# Shaping a minibinder against a nucleotidyltransferase domain

The target is a polymerase beta nucleotidyltransferase domain-containing protein from Candidatus Aminicenantes bacterium.

Target sequence: MKALQEAKKLSIVLAKEFPYERAYLFGSVLKKGRFTRHSDIDIVIKDLDETLFLKAYAFLLGKSNFPVDLKPWELLDEHARKKVEGEGVVLDGEG

Starting binder: SNEQIAELRRVFKAAAEKTKQLLLEEDPDADEDDLKEIERFFDRFFNRTLKTHEEFRNLFKKKRQ

Structure prediction before any mutation:
Amino acid sequence: MKALQEAKKLSIVLAKEFPYERAYLFGSVLKKGRFTRHSDIDIVIKDLDETLFLKAYAFLLGKSNFPVDLKPWELLDEHARKKVEGEGVVLDGEG
Amino acid sequence: SNEQIAELRRVFKAAAEKTKQLLLEEDPDADEDDLKEIERFFDRFFNRTLKTHEEFRNLFKKKRQ
Repeated sequence: MKALQEAKKLSIVLAKEFPYERAYLFGSVLKKGRFTRHSDIDIVIKDLDETLFLKAYAFLLGKSNFPVDLKPWELLDEHARKKVEGEGVVLDGEG
Repeated sequence: SNEQIAELRRVFKAAAEKTKQLLLEEDPDADEDDLKEIERFFDRFFNRTLKTHEEFRNLFKKKRQ
């Protein structure tokens, strides 16, 4: 799946440029559907400094061949956090 | 900051153009309505991103109060 490979590639470069604890791939890309014009790569990021959010977002979207939605973990409610932890794919920046 | 927002807007526009190019490569019969829908998607996406940024910042403003 091109979107999953892209997400893993993005996580590697993101980890080199921005400090954060953990990132998860989540959302429509995990449904194994093909990319469509209303689909995006959903990344949930934990412990990214809020002053870096726009820079990190622009960095990711500028590097991606797919639309990227970057969501801070800290904005998620308890239900969403549990869903991301259980269903999301950890993006560990493997090099 | 206004400079970071302007940079993000430029990046969103470039992403919209890239996405339209990718659609045309996969489906050369895509019409103007398909391309316009991609533009609307990225416009909504950009606005949602700004709202997320404001919400994230507000979390830390509350802690400073």

Every structure and binding outcome here is computed, not measured.

## Step 1

Problem: How does the starting binder respond to Gln4Asp + Val11Ala?

Solution: It ranks higher, and the variant becomes the current lead. Both first-helix positions keep their target partners: Leu54 and Lys55 for position 4, Ala58 and Leu61 for position 11. Aspartate may complement the positive lysine, but neither mutation is tested alone.

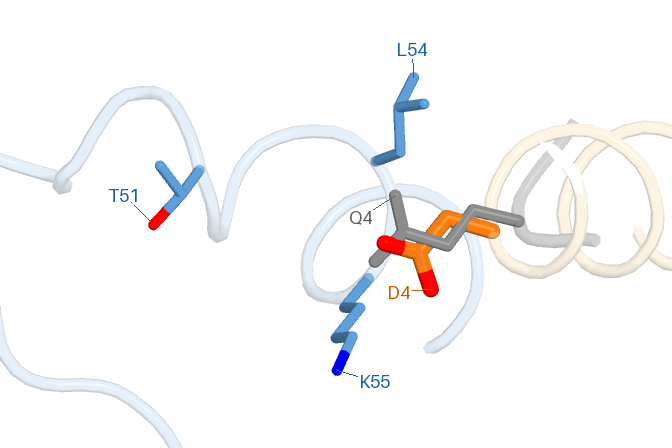
Gln4Asp beside target Thr51, Leu54 and Lys55, with the old side chain gray, the new one orange and target residues blue. Here and below, any dashes link polar atoms that lie close in one sampled model; the description keeps to bonds found in a majority of the models.

## Step 2

Problem: What comes of Glu26Lys + Asp27Ala + Phe45Trp + Arg57Tyr?

Solution: The ranking hardly moves, so the lead stays. On the second helix, Trp45 keeps target Val68 and Asp69, adds Ser39 and Pro67, and hydrogen-bonds to target Tyr57. The binder's own Tyr57 meets target Glu50, while positions 26 and 27 lose faint contacts. Touching more surface does not guarantee a gain.

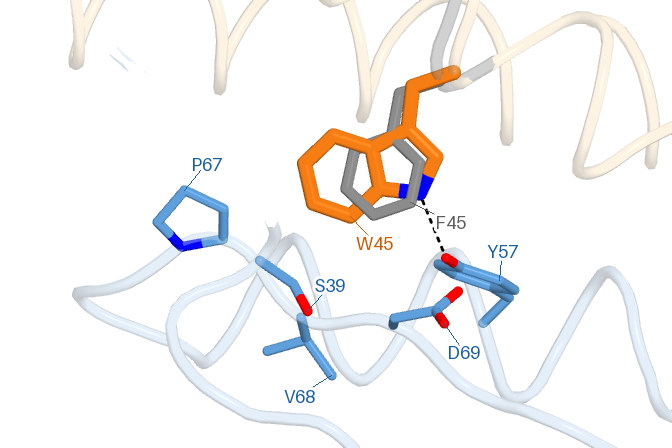
Phe45Trp among target Ser39, Tyr57, Pro67, Val68 and Asp69.

## Step 3

Problem: Where does Asp4Gln + Phe60Met rank?

Solution: About level with the lead, which is retained. The restored Gln4 trades contact with target Lys55 for a hydrogen bond to the Thr51 backbone. Binder Met60 rests against target Glu50, as phenylalanine does.

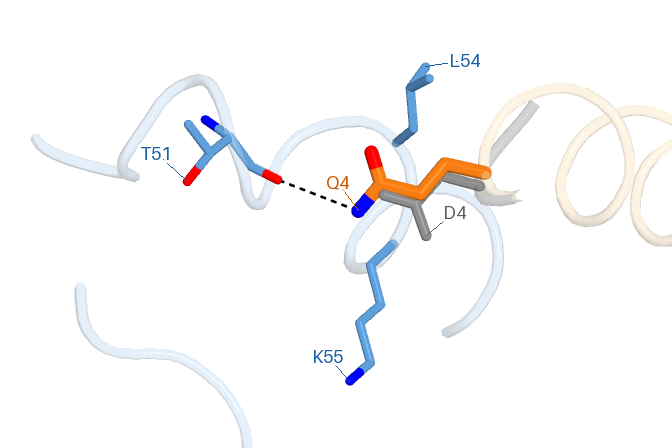
Asp4Gln near target Thr51, Leu54 and Lys55.

## Step 4

Problem: What is the effect of Leu23Glu + Ile38Phe + Thr49Leu + His53Gly?

Solution: A predicted loss, and the mutations are dropped. Binder Glu23 and Phe38 settle against target Phe35, and Leu49 stays on target Tyr57. Gly53, however, only grazes target Phe53 and Leu54, and the first helix sheds contacts with target Tyr57 and Leu61. Poorer coverage of this hydrophobic patch is a plausible cause.

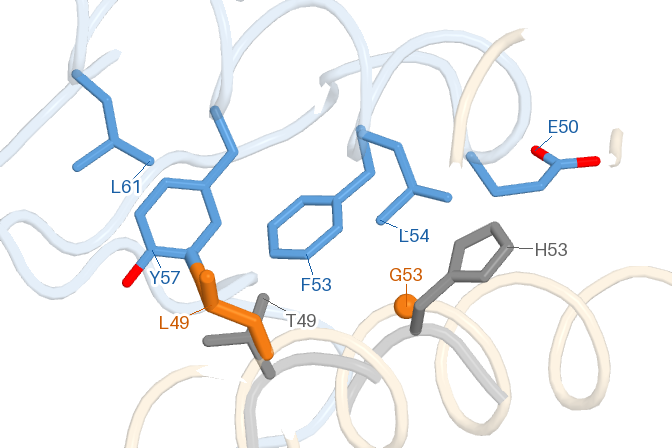
Thr49Leu + His53Gly facing target Phe53, Leu54, Tyr57 and Leu61.

## Step 5

Problem: How does Phe45Met + Glu55Arg compare with the lead?

Solution: It is expected to be a stronger binder and takes over as the current lead. Met45 keeps target Asp69 but releases Val68, Arg55 still lies against target Leu75, and binder Thr49 picks up target Phe53. Flexible methionine may help the helix settle, or arginine may suit the nearby acidic surface.

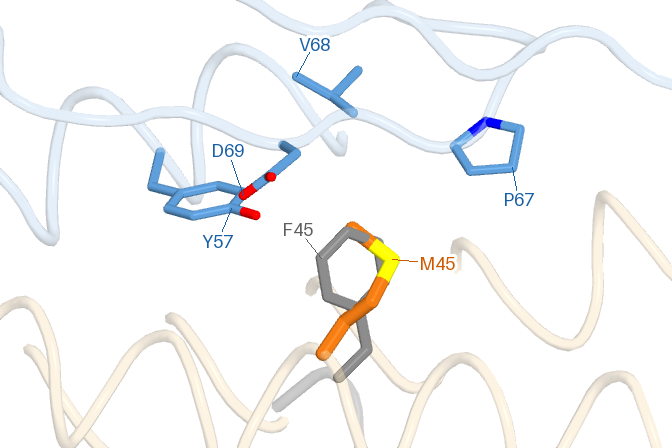
Phe45Met beside target Tyr57, Pro67, Val68 and Asp69.

## Step 6

Problem: What happens with His53Phe + Phe56Arg?

Solution: The design ranks far lower and is set aside. Position 53 keeps its partners. Binder Arg56 gains a salt bridge to target Glu74 and a hydrogen bond to the Leu48 backbone, but leaves target Phe53. Binder Thr49 also loses that ring, along with its hydrogen bond to target Tyr57. The new polar bonds may not repay the disturbed packing in this lead.

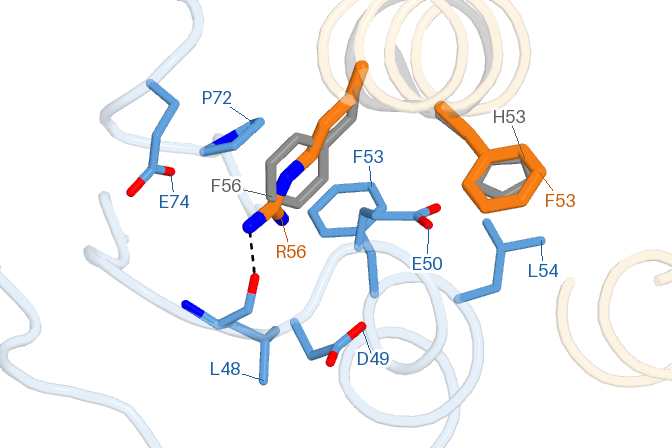
His53Phe + Phe56Arg among target Leu48, Phe53, Leu54 and Glu74.

## Step 7

Problem: How does Glu37Ile + Arg48Tyr + Phe56Arg + Phe60Tyr fare?

Solution: It is inferior by the score, so the lead stands. Tyr48 forfeits the salt bridge to target Asp69, and Ile37 draws away from target Phe35, while Tyr60 keeps target Glu50. Arg56 repeats its polar bonds, but binder positions 49, 52 and 56 all lose target Phe53. Any of these losses could contribute.

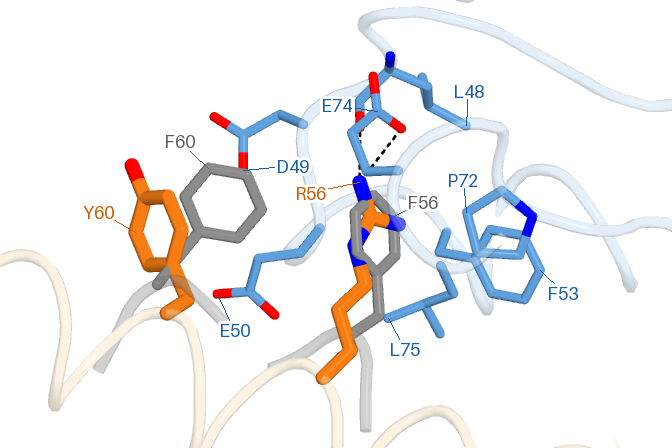
Phe56Arg + Phe60Tyr near target Leu48, Glu50, Phe53 and Glu74.

## Step 8

Problem: What does Glu7Leu + Leu22Ile + Leu23Tyr + Arg55Gln do?

Solution: It ranks much the same and is not kept. Leu7 gains target Lys55 and Ala58, Tyr23 leaves target Phe35, and positions 22 and 55 keep their neighbors. Binder Thr49 again loses its hydrogen bond, so that loss alone probably does not explain steps 6 and 7.

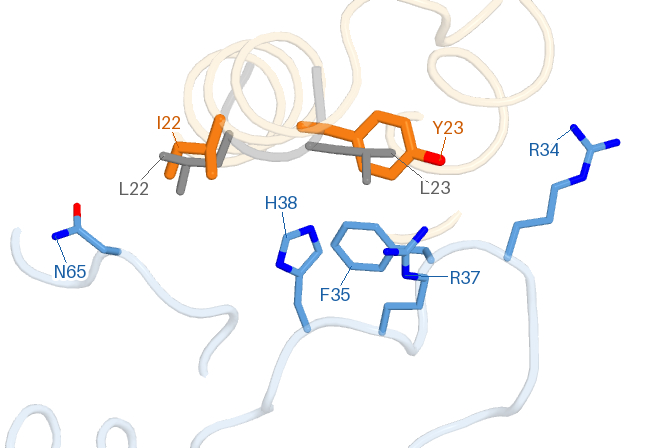
Leu22Ile + Leu23Tyr beside target Phe35, His38 and Asn65.

## Step 9

Problem: What follows from Thr19Gln + Asp31Thr + Phe41Met + Thr49Ala?

Solution: A predicted gain, and all four mutations enter the current lead. The longer Gln19 reaches a target loop, hydrogen-bonding to the Asn65 backbone and touching Pro67. Binder position 41 moves from target Pro67 to Phe35, and Met45 shifts from target Asp69 to Pro67. Ala49 keeps only its packing against target Tyr57, and Thr31 lies off the interface. A better fit to the loops may explain the result, though no mutation is isolated.

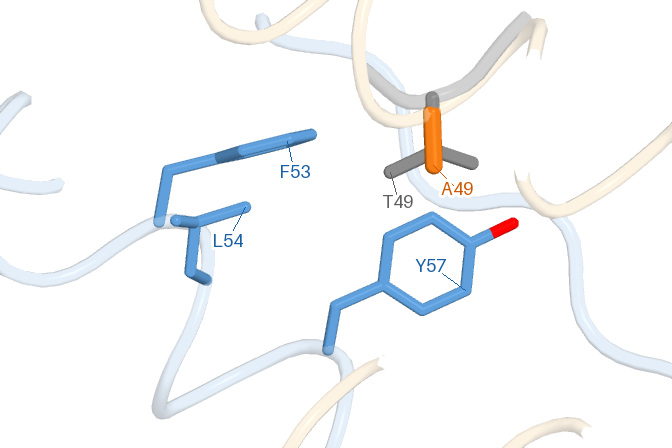
Thr49Ala facing target Phe53, Leu54 and Tyr57.

## Step 10

Problem: Where does Arg48Lys + His53Phe leave the design?

Solution: Roughly tied with the lead, which stays. Lys48 forms a salt bridge to target Asp69 but approaches the positive Lys71, perhaps cancelling the benefit. The new phenylalanine covers target Phe53 and Leu54 as histidine does.

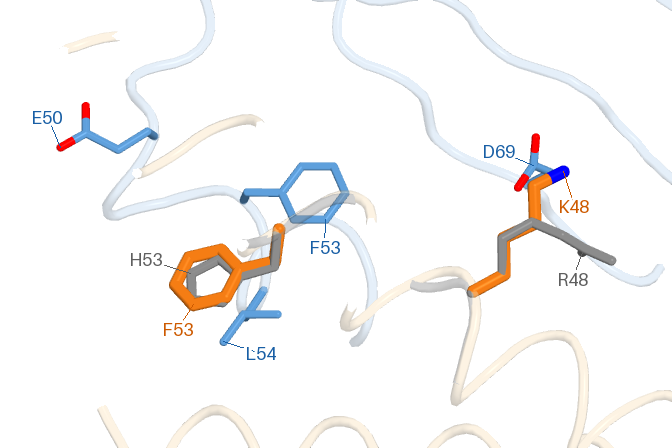
Arg48Lys + His53Phe near target Glu50, Phe53, Leu54 and Asp69.

## Step 11

Problem: How does the lead respond to Gln21Arg + Phe56Arg?

Solution: Its rank is essentially unchanged, and neither mutation is adopted. Arg21 makes no lasting contact. Arg56 again exchanges target Phe53 for bonds to Leu48 and Glu74. Its effect seems to depend on context, since this lead has no Thr49 contacts to disturb.

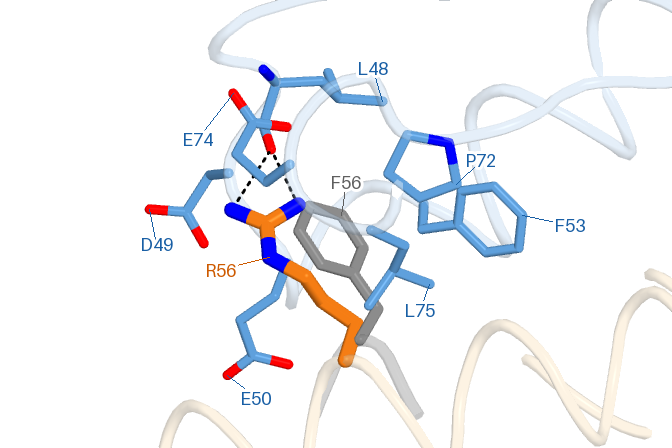
Phe56Arg among target Leu48, Glu50, Phe53 and Glu74.

## Step 12

Problem: What results from Asp27Gln + Asp29Glu + Phe42Tyr + Phe56Gln?

Solution: No clear change, so the lead holds. Binder loop residues Gln27 and Glu29 sit off the interface, and Tyr42 keeps target Pro67, though Gln19 loses it. Gln56 preserves contact with target Glu50, Phe53 and Pro72, suggesting that this lead needs no ring there.

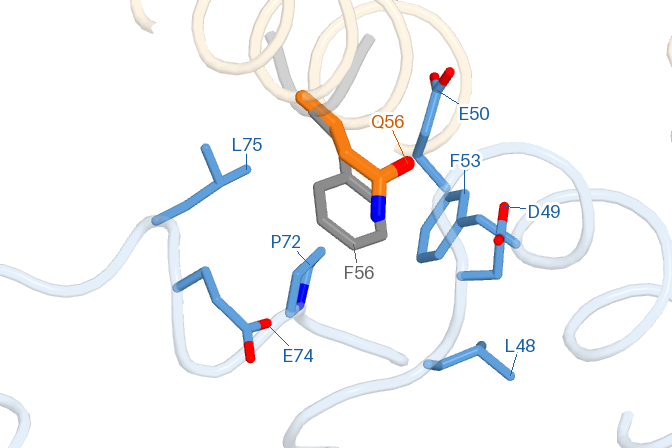
Phe56Gln beside target Glu50, Phe53 and Pro72.

## Step 13

Problem: How does Asp4Gly + Gln19Leu + Leu23Phe + Arg55Leu rank?

Solution: On a par with the lead, which is kept. Gly4 gives up most of its contact, Leu19 retains target Pro67 without the backbone hydrogen bond, and Phe23 leaves target Phe35. Leu55 stays on target Leu75. The contacts do not clearly explain why these losses cost so little.

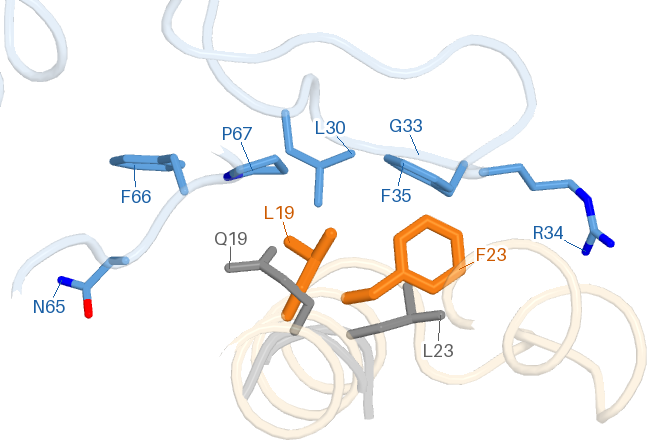
Gln19Leu + Leu23Phe near target Phe35, Asn65 and Pro67.

## Step 14

Problem: What is predicted for Glu7Leu + His53Phe?

Solution: Similar binding is expected, and the lead remains. Leu7 again reaches target Lys55 and Ala58 without evident benefit. Binder position 53 still covers target Phe53 and Leu54, so either ring appears to serve in this lead.

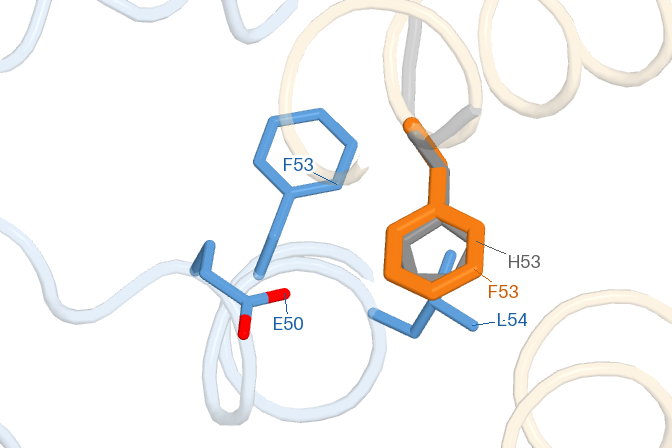
His53Phe facing target Glu50, Phe53 and Leu54.

## Step 15

Problem: What comes of Glu26Lys + Met41Thr?

Solution: The design ranks alongside the lead and does not replace it. Reversing the charge at position 26 removes a salt bridge to target Arg37 and a hydrogen bond to His38, while Thr41 stays on target Phe35. Those polar bonds appear dispensable.

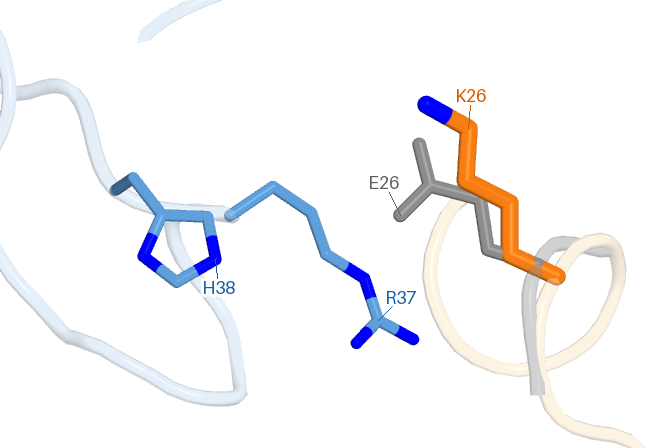
Glu26Lys beside target Arg37 and His38.

## Step 16

Problem: How does Leu8Met + Ala11Tyr + Ile38Phe + Arg57Leu compare?

Solution: It is expected to be a weaker binder and is discarded. Met8 shifts from target Ala58 to Leu54, and Tyr11 loses target Leu61. Phe38 moves from target Phe35 to Arg37, while Leu57 meets target Glu50. Tyrosine may be too bulky where valine and alanine fit, but the other mutations could share the blame.

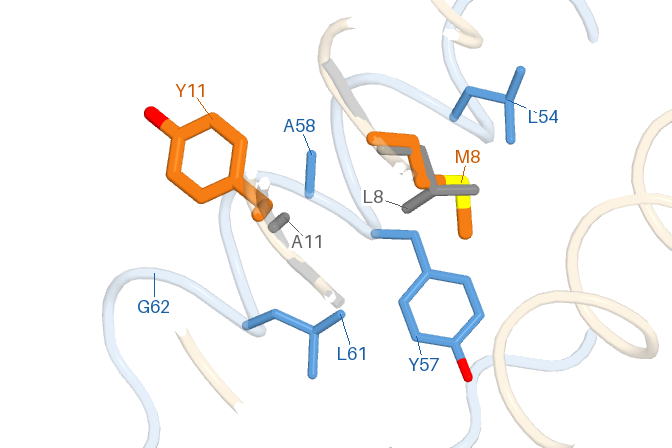
Leu8Met + Ala11Tyr against target Leu54, Tyr57, Ala58 and Leu61.

## Step 17

Problem: What happens with Asp4Glu + Asp34Phe + Met45Leu + His53Val?

Solution: The variant ranks worse, leaving the lead in place. Glu4 loses target Lys55, Leu45 swings from target Pro67 to Asp40 and Asp69, and binder Gln19 loses its hydrogen bond. Phe34 only skims the target, and Val53 keeps histidine's partners. Pressing branched, nonpolar leucine against aspartates may be costly, though its effect is not isolated.

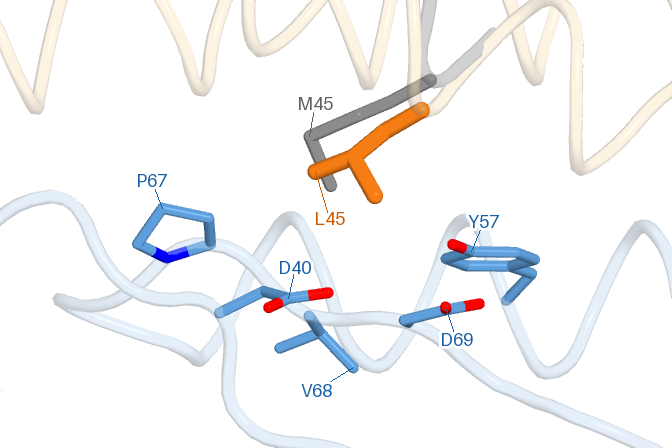
Met45Leu among target Asp40, Pro67, Val68 and Asp69.

## Step 18

Problem: What is the effect of Ser1Pro + Leu22Met?

Solution: The rank holds steady, and so does the lead. Before and after, binder position 1 merely brushes target Leu54 and position 22 target Asn65, which probably leaves them little influence.

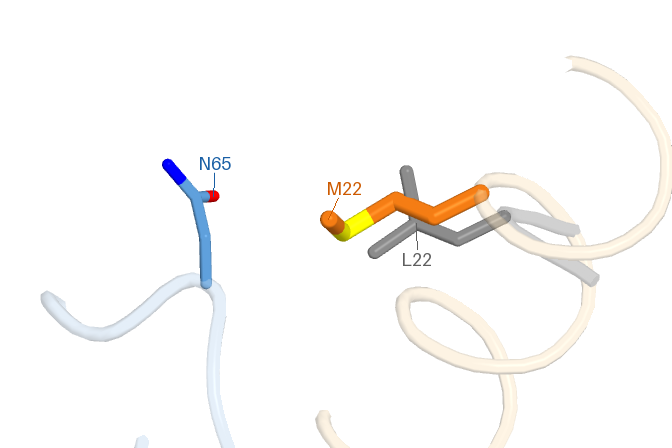
Leu22Met near target Asn65.

## The resulting design

The best design is the lead from step 9, which ranks far higher than the start. It carries Gln4Asp + Val11Ala + Thr19Gln + Asp31Thr + Phe41Met + Phe45Met + Thr49Ala + Glu55Arg.

Final sequence: SNEDIAELRRAFKAAAEKQKQLLLEEDPDATEDDLKEIERMFDRMFNRALKTHERFRNLFKKKRQ

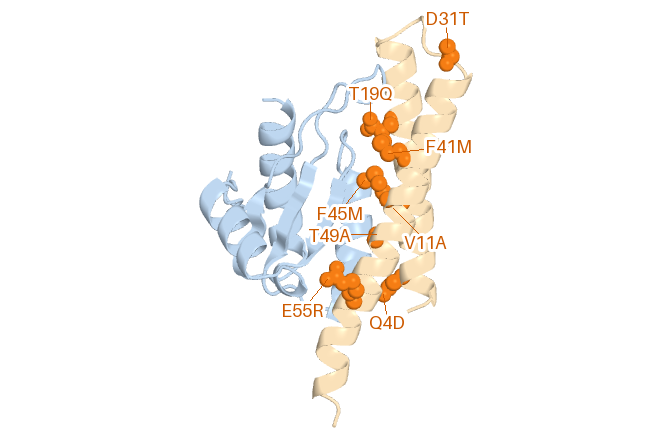
The final complex, with the target pale blue, the binder pale orange and side chains that differ from the start as orange spheres.

## What this target wants

The predictions favor close coverage of the target's helical patch of Phe53, Leu54, Tyr57, Ala58 and Leu61. The binder supplies hydrophobic Leu8 and Phe12, small Ala11 and Ala49, and a ring at position 53. Binder Thr52 and Phe56 extend the coverage to target Pro72. Phenylalanine is the dependable choice at 56, although the best design tolerates glutamine or arginine.

At the target's loops, the favored arrangement puts flexible Met41 on target Phe35 and gathers Gln19, Phe42 and Met45 around target Pro67. Binder positions 7, 26 and 55 accept varied chemistry, and added salt bridges bring no evident gain.

Judging from combined mutations, the predictions disfavor glycine or valine at binder position 53, a bulky ring at 11 or 38, leucine at 45 or 49, and Arg56 alongside Thr49.